Researcher: The target is CsgF, a curli production assembly/transport component from Alphaproteobacteria: MKPVLTALVMMLGCTHAALSQSAIVQGGGQQLLESYVAYIGDMDLYNSSGQRLTQPWQIIRQDRANYHRFRIRHDGDESDSFFASADNRAVMEDMLRRGQISNGAARDIVNGDVFIEVEIYGQGGRGTSVYVTTYR

The starting minibinder is: NPKLEYYRNRRDNASLFSDAEKKQDYKLLKRDIFGTIDAIYESGKITIGEFLALRKEVKYSKASFADLIEIFKDYLEFLNSQ

Backbone model:
Amino acid sequence: MKPVLTALVMMLGCTHAALSQSAIVQGGGQQLLESYVAYIGDMDLYNSSGQRLTQPWQIIRQDRANYHRFRIRHDGDESDSFFASADNRAVMEDMLRRGQISNGAARDIVNGDVFIEVEIYGQGGRGTSVYVTTYR
Amino acid sequence: NPKLEYYRNRRDNASLFSDAEKKQDYKLLKRDIFGTIDAIYESGKITIGEFLALRKEVKYSKASFADLIEIFKDYLEFLNSQ
């Protein structure tokens, strides 16, 4: 009985406000467009000129270019429609800057051999920010 | 679980919402199911391979909003089980 009553109170205070604000307030300016999981493999760590990429946004962009343009795909990779567009891939740095990535996740991506989850937010179909987490 | 009750309420009051709002609710419900799968993985209850399989099953699912609510309930129960 006590845990149920505690959950109901927290549901009214935390979840309603957070979900409504997150969905509707960000929907007034920001909405969830899409999310995907990808594996960052060795081929994502180098650009087409063979240069080692050192920034997480470069590697995340390279992974989607490999997936969409070059059909280089790993087990665990998911599709996405947003970064199928080269123009959208070209603004990855700005989107990550407006979004969030922890220092630990950034280091994991630069080292590679890691799964990432990317959430894409925007308005009216235009993407503005990405939020990136990692999983081993 | 307050998120589960939130989506049940959205389902029960669907006539009050636009098609755009329902489409966003569908995406957000999938995101919250992904968050539950993340928590199940972080708790050590499933392997990375099981995590990836569950993630893909939900992502590519064409299940109805109501069916996704039941999936969400089932995953929350698994997360909280011993």

Modeller: Every structure and verdict here comes from prediction, with no measured affinities behind them.

Researcher: Binder Phe34, in helix 2, only grazes target Ser35 and Glu117. Say we engineer in Phe34 to Met. Is the prediction a gain, a loss, or no real change in binding?

Modeller: A predicted loss. Met34 just brushes target Ser35, and the binder shifts, gaining contacts with target Tyr135 and Met1 but giving up some with Gly76, Glu78 and Ser79. The rigid ring may help seat the binder in a way that flexible methionine cannot.

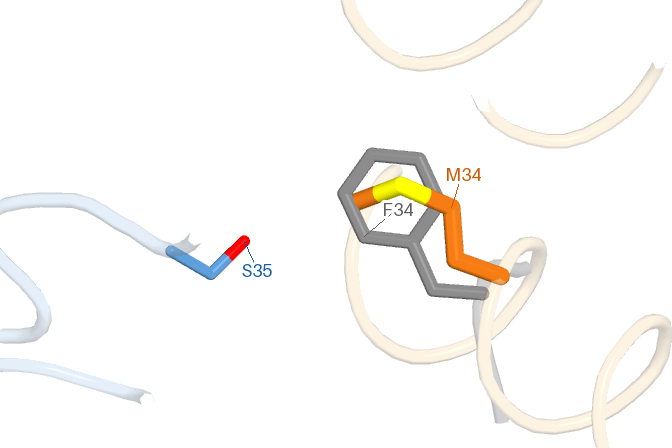
Binder Phe34 (gray, overlaid on the new pose) to Met (orange), with target Ser35 in blue. The close-ups each come from a single predicted structure, whose polar contacts are dashed; a bond that most other predictions lack is treated as absent in the text.

Researcher: Binder Asp32, also in helix 2, has no steady target contact. Is the target expected to be bound less tightly after Asp32 to Ile?

Modeller: Yes, far less tightly, and the mutant cannot be placed reliably on the target. The contacts don't explain why.

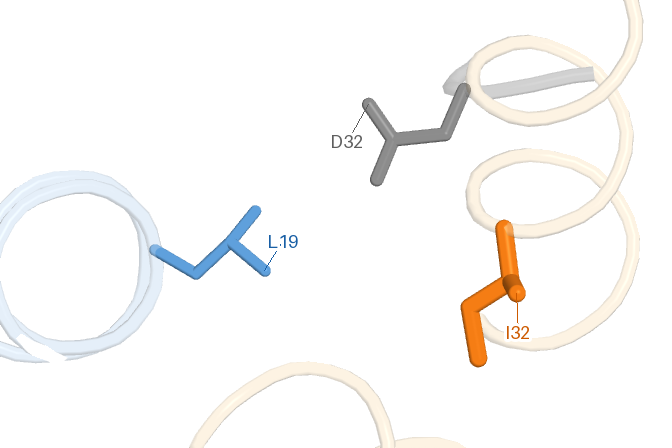
Binder Asp32 to Ile, overlaid on the earlier pose, with target Leu19.

Researcher: Binder Gln24, in helix 2, rests against target Gln31. Does Gln24 to Phe give the target a stronger predicted partner than the best design so far?

Modeller: No, a much weaker one, with no convincing bound arrangement. A bulky, nonpolar ring may be a poor fit beside the target's polar glutamine.

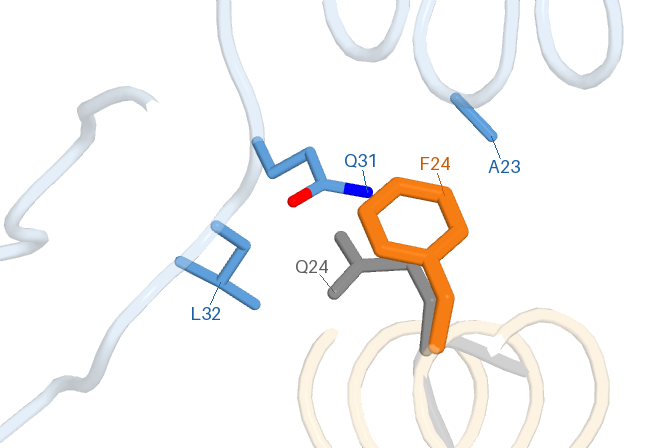
Binder Gln24 to Phe, overlaid on the earlier pose, with target Ala23, Gln31 and Leu32.

Researcher: Binder Lys59, in helix 3, hydrogen-bonds to the backbone of target Ser35 and Ser79, and lies against Glu78 in a salt bridge. Is Lys59 to Arg favourable or unfavourable for predicted binding?

Modeller: Strongly unfavourable, and the binder's placement becomes uncertain. Arginine keeps the charge, so the likely trouble is shape: its broad, flat tip may not fit where lysine's compact amine reaches several partners.

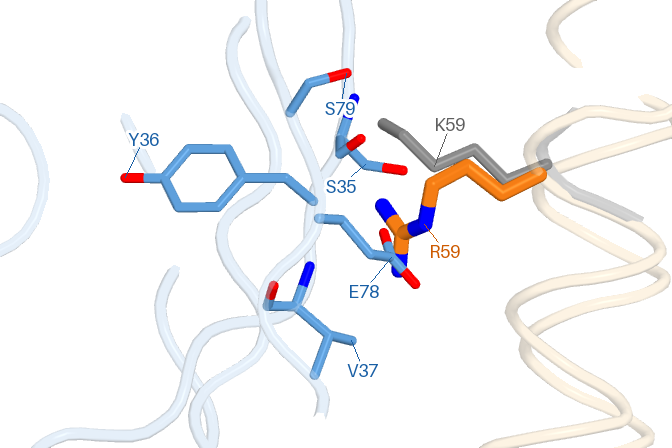
Binder Lys59 to Arg, overlaid on the earlier pose, with target Ser35, Glu78 and Ser79.

Researcher: Binder Lys27, in helix 2, hydrogen-bonds to the backbone of target Leu33. Say we make Lys27 to Glu. Gain, loss, or no real change?

Modeller: A large predicted loss, leaving no trustworthy model of the complex. Glutamate cannot donate a hydrogen bond to a backbone carbonyl, and its charge probably suits this acidic face poorly.

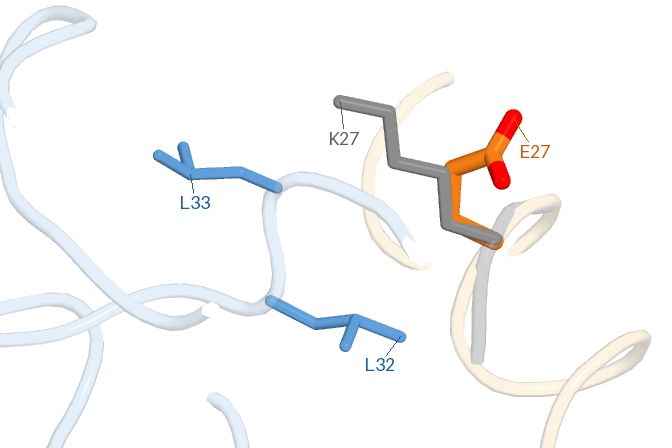
Binder Lys27 to Glu, overlaid on the earlier pose, with target Leu32 and Leu33.

Researcher: Binder Gly35, in helix 2, makes no lasting contact. Will the modelled hold on the target be looser after Gly35 to Arg?

Modeller: No, it is predicted to be much tighter. The binder shifts, and Arg35 forms a salt bridge with target Glu119 and a hydrogen bond with Tyr121. The long, positive side chain apparently reaches partners on the target's strand that glycine cannot. This mutant becomes the best design so far.

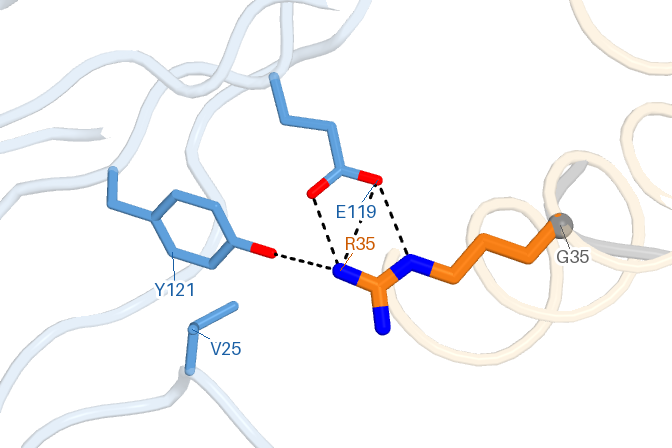
Binder Gly35 to Arg, with the old binder overlaid on the new pose, beside target Glu119 and Tyr121.

Researcher: Binder Asp74, in helix 4, has no regular partner on the target. With Arg35 kept, does Asp74 to Lys make a stronger predicted binder?

Modeller: No, a roughly equivalent one. The pose moves, but Lys74 finds no steady contact either, which may be why the charge reversal matters little. Asp74 stays.

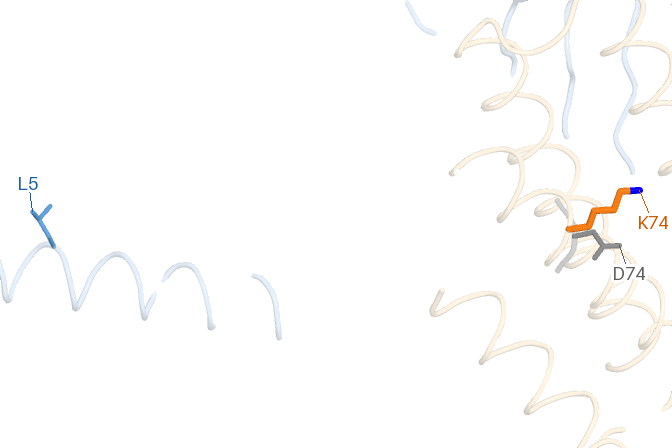
Binder Asp74 to Lys, with target Leu5.

Researcher: Binder Arg31, in helix 2, lies against target Leu32 and Glu119 and hydrogen-bonds to Tyr121. State whether Arg31 to Leu is favourable or unfavourable.

Modeller: Unfavourable for predicted binding. Leu31 keeps the packing but loses the hydrogen bond. The shifted binder adds contacts with target Ser35, yet these seem not to make up for a polar, positive tip near target Tyr121 and Glu119.

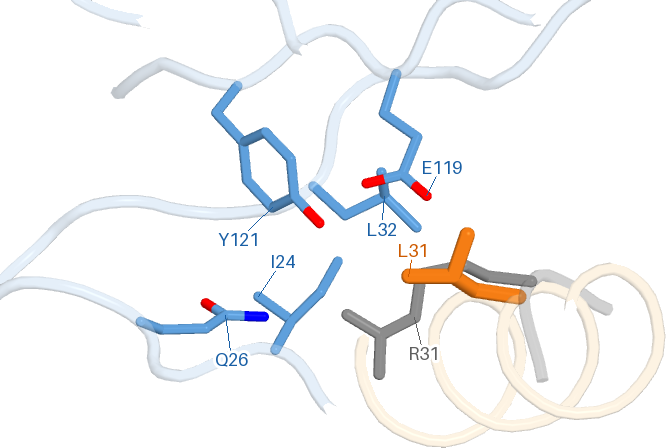
Binder Arg31 to Leu, with target Leu32, Glu119 and Tyr121.

Researcher: Binder Glu57, in helix 3, scarcely reaches target Pro3. Suppose we introduce Glu57 to Met. Gain, loss, or no real change?

Modeller: A computed loss. The pose changes, Met57 settles against target Val9 and Leu12, and binder Tyr75 hydrogen-bonds to the backbone of target Leu8. These added contacts don't account for the decline.

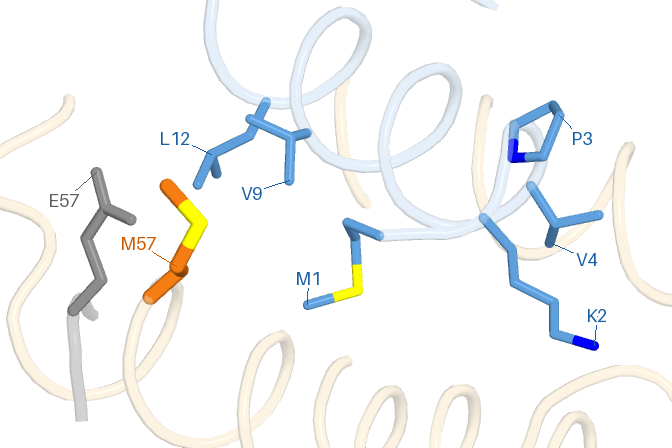
Binder Glu57 to Met, with target Pro3, Val9 and Leu12.

Researcher: Binder Phe51, in helix 3, sits against target Tyr135. Will the target be bound less tightly after Phe51 to Trp?

Modeller: No, more tightly, by prediction. Trp51 keeps target Tyr135 and also reaches Val37 and Phe115, so the larger ring probably covers this hydrophobic patch more fully. As the pose adjusts, binder Arg55 gains a hydrogen bond to the backbone of target Ser35, while binder Lys56 loses its bond to target Asp77. Trp51 joins Arg35 in the best design so far.

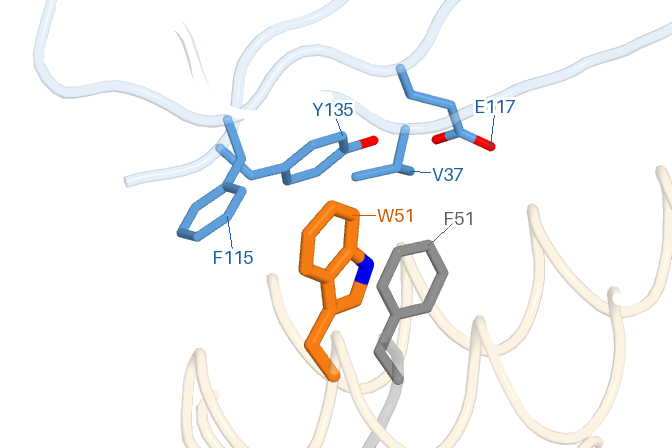
Binder Phe51 to Trp, with target Val37, Phe115 and Tyr135.

Researcher: In this design, binder Asp74 still lacks a steady contact. Does Asp74 to Lys now give the target a stronger partner?

Modeller: No, the predicted partner is about equivalent. The binder moves, but Lys74 again holds on to nothing in the target, and the mutation is not kept.

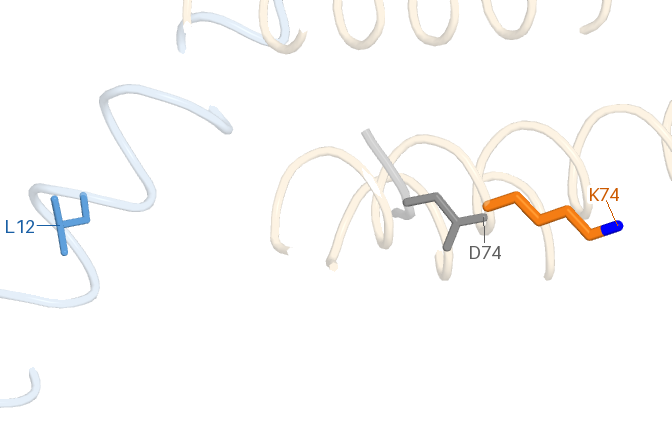
Binder Asp74 to Lys, with target Leu12.

Researcher: Binder Glu5, in helix 1, has no stable contact with the target. Is Glu5 to Arg favourable or unfavourable?

Modeller: It is predicted to be unfavourable. Arg5 makes no steady contact either, but in the altered pose binder Arg55 leans on target Glu117 and loses its bond to the backbone of target Ser35. The effect is presumably indirect.

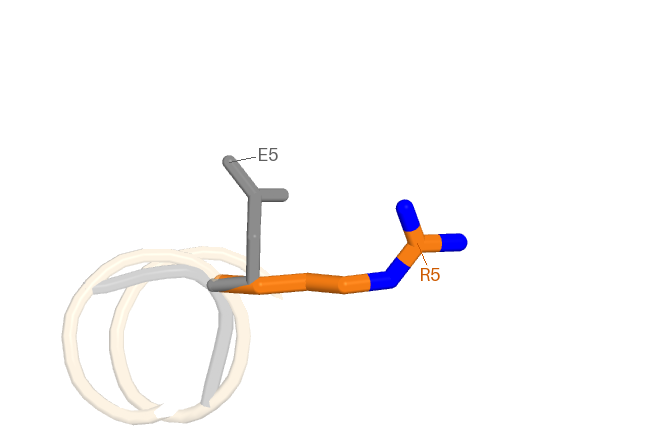
Binder Glu5 to Arg, with the old binder overlaid on the new pose and no target residue close enough to draw.

Researcher: Binder Ile69, in helix 4, also makes no persistent contact. Say we build in Ile69 to Thr. Gain, loss, or no real change?

Modeller: A loss in modelled binding. Thr69 stays off the target, while the binder shifts and its Arg55 comes against target Glu117. That explains little, though a smaller, polar residue might weaken the binder's own packing.

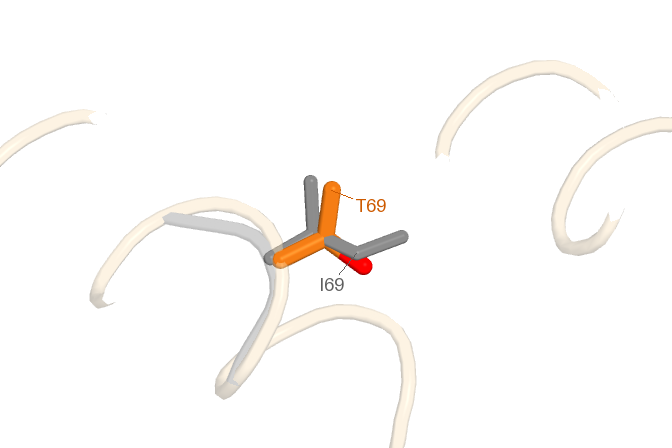
Binder Ile69 to Thr, with the old binder overlaid on the new pose and no target residue nearby.

Researcher: Binder Leu52, in helix 3, nestles against target Phe115. Is the target expected to be held less tightly after Leu52 to Trp?

Modeller: Yes, far less tightly. Trp52 touches target Asp75 and Gly76 as well as Phe115, and hydrogen bonds to the target's backbone appear elsewhere. However, binder Arg55 loses its hydrogen bonds to target Ser35 and its packing against Tyr36. The bulky ring probably pushes helix 3 out of position.

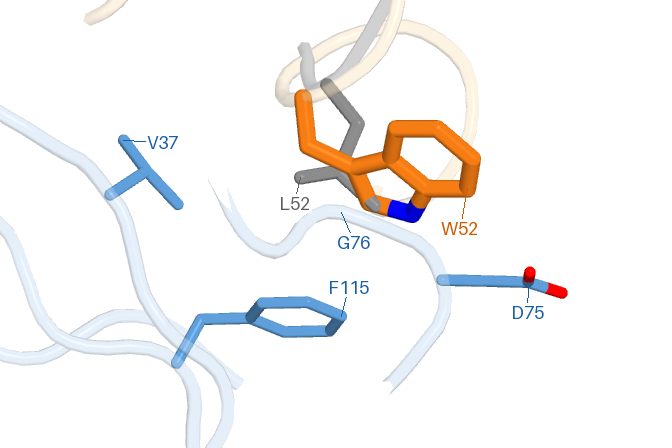
Binder Leu52 to Trp, with target Asp75, Gly76 and Phe115.

Researcher: Binder Tyr7, in helix 1, has no consistent target contact. Does Tyr7 to Leu offer a stronger partner than the best design so far?

Modeller: No, a weaker one is predicted. Leu7 has no steady contact either, yet the binder moves, and its Arg55 trades bonds to target Ser35 and contact with Tyr36 for packing against Glu117. The tyrosine may help support the binder's helices.

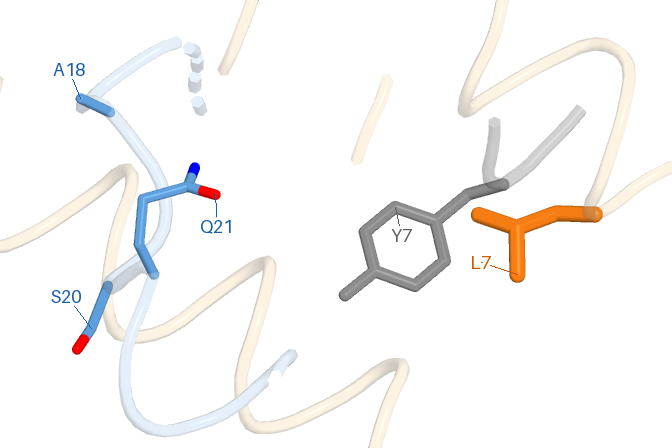
Binder Tyr7 to Leu, with target Ala18, Ser20 and Gln21.

Researcher: Binder Arg35 forms a salt bridge with target Glu119. State whether Arg35 to Tyr is favourable or unfavourable.

Modeller: Unfavourable for computed binding. Tyr35 lies against target Glu119 and hydrogen-bonds to it, but the salt bridge is gone. In the shifted pose, binder Arg55 also loses its bond to the backbone of target Ser35. Arginine outranks both glycine and tyrosine here, which suggests that charge matters as well as reach.

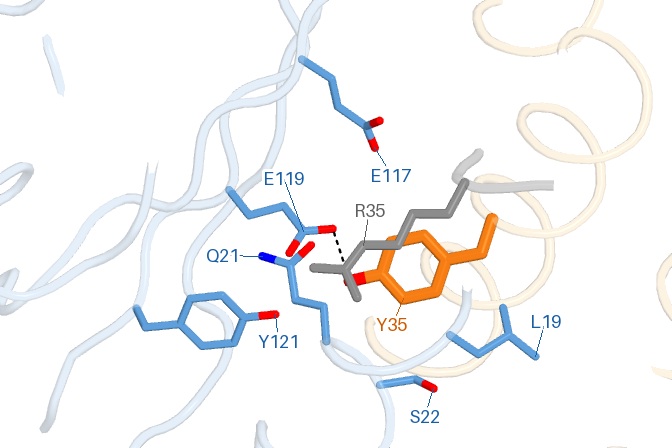
Binder Arg35 to Tyr, with target Glu117, Glu119 and Tyr121.

Researcher: Which design comes out best overall?

Modeller: The one carrying Gly35 to Arg and Phe51 to Trp. It ranks far above the start, with a confidently predicted interface: NPKLEYYRNRRDNASLFSDAEKKQDYKLLKRDIFRTIDAIYESGKITIGEWLALRKEVKYSKASFADLIEIFKDYLEFLNSQ

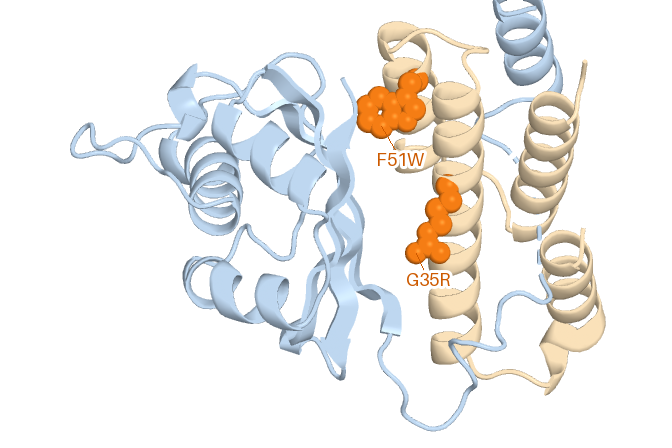
The whole final complex, with the target pale blue, the binder pale orange, and binder Arg35 and Trp51 as orange spheres.

Researcher: What does this target want from a binder?

Modeller: The predictions favour an interface carried by helices 2 and 3, with positive side chains facing the target's glutamates: binder Arg35 at target Glu119, Arg55 at Glu78 and Glu117, and Lys59 at Glu78. They also favour hydrogen-bond donors, with binder Lys27 reaching the backbone of target Leu33 and binder Arg31 reaching target Tyr121. The hydrophobic patch of target Val37, Phe115 and Tyr135 suits a large aromatic at binder position 51, flanked by the smaller Ile48 and Leu52.

In the binder, they argue against bulky rings at 24 and 52, a negative charge at 27, arginine at 59, and the uncharged replacements tried at 31 and 35. Little target contact does not make a position safe to change: Asp74 tolerates lysine, but the predictions favour keeping Glu5, Tyr7, Asp32, Phe34, Glu57 and Ile69 over the alternatives tried.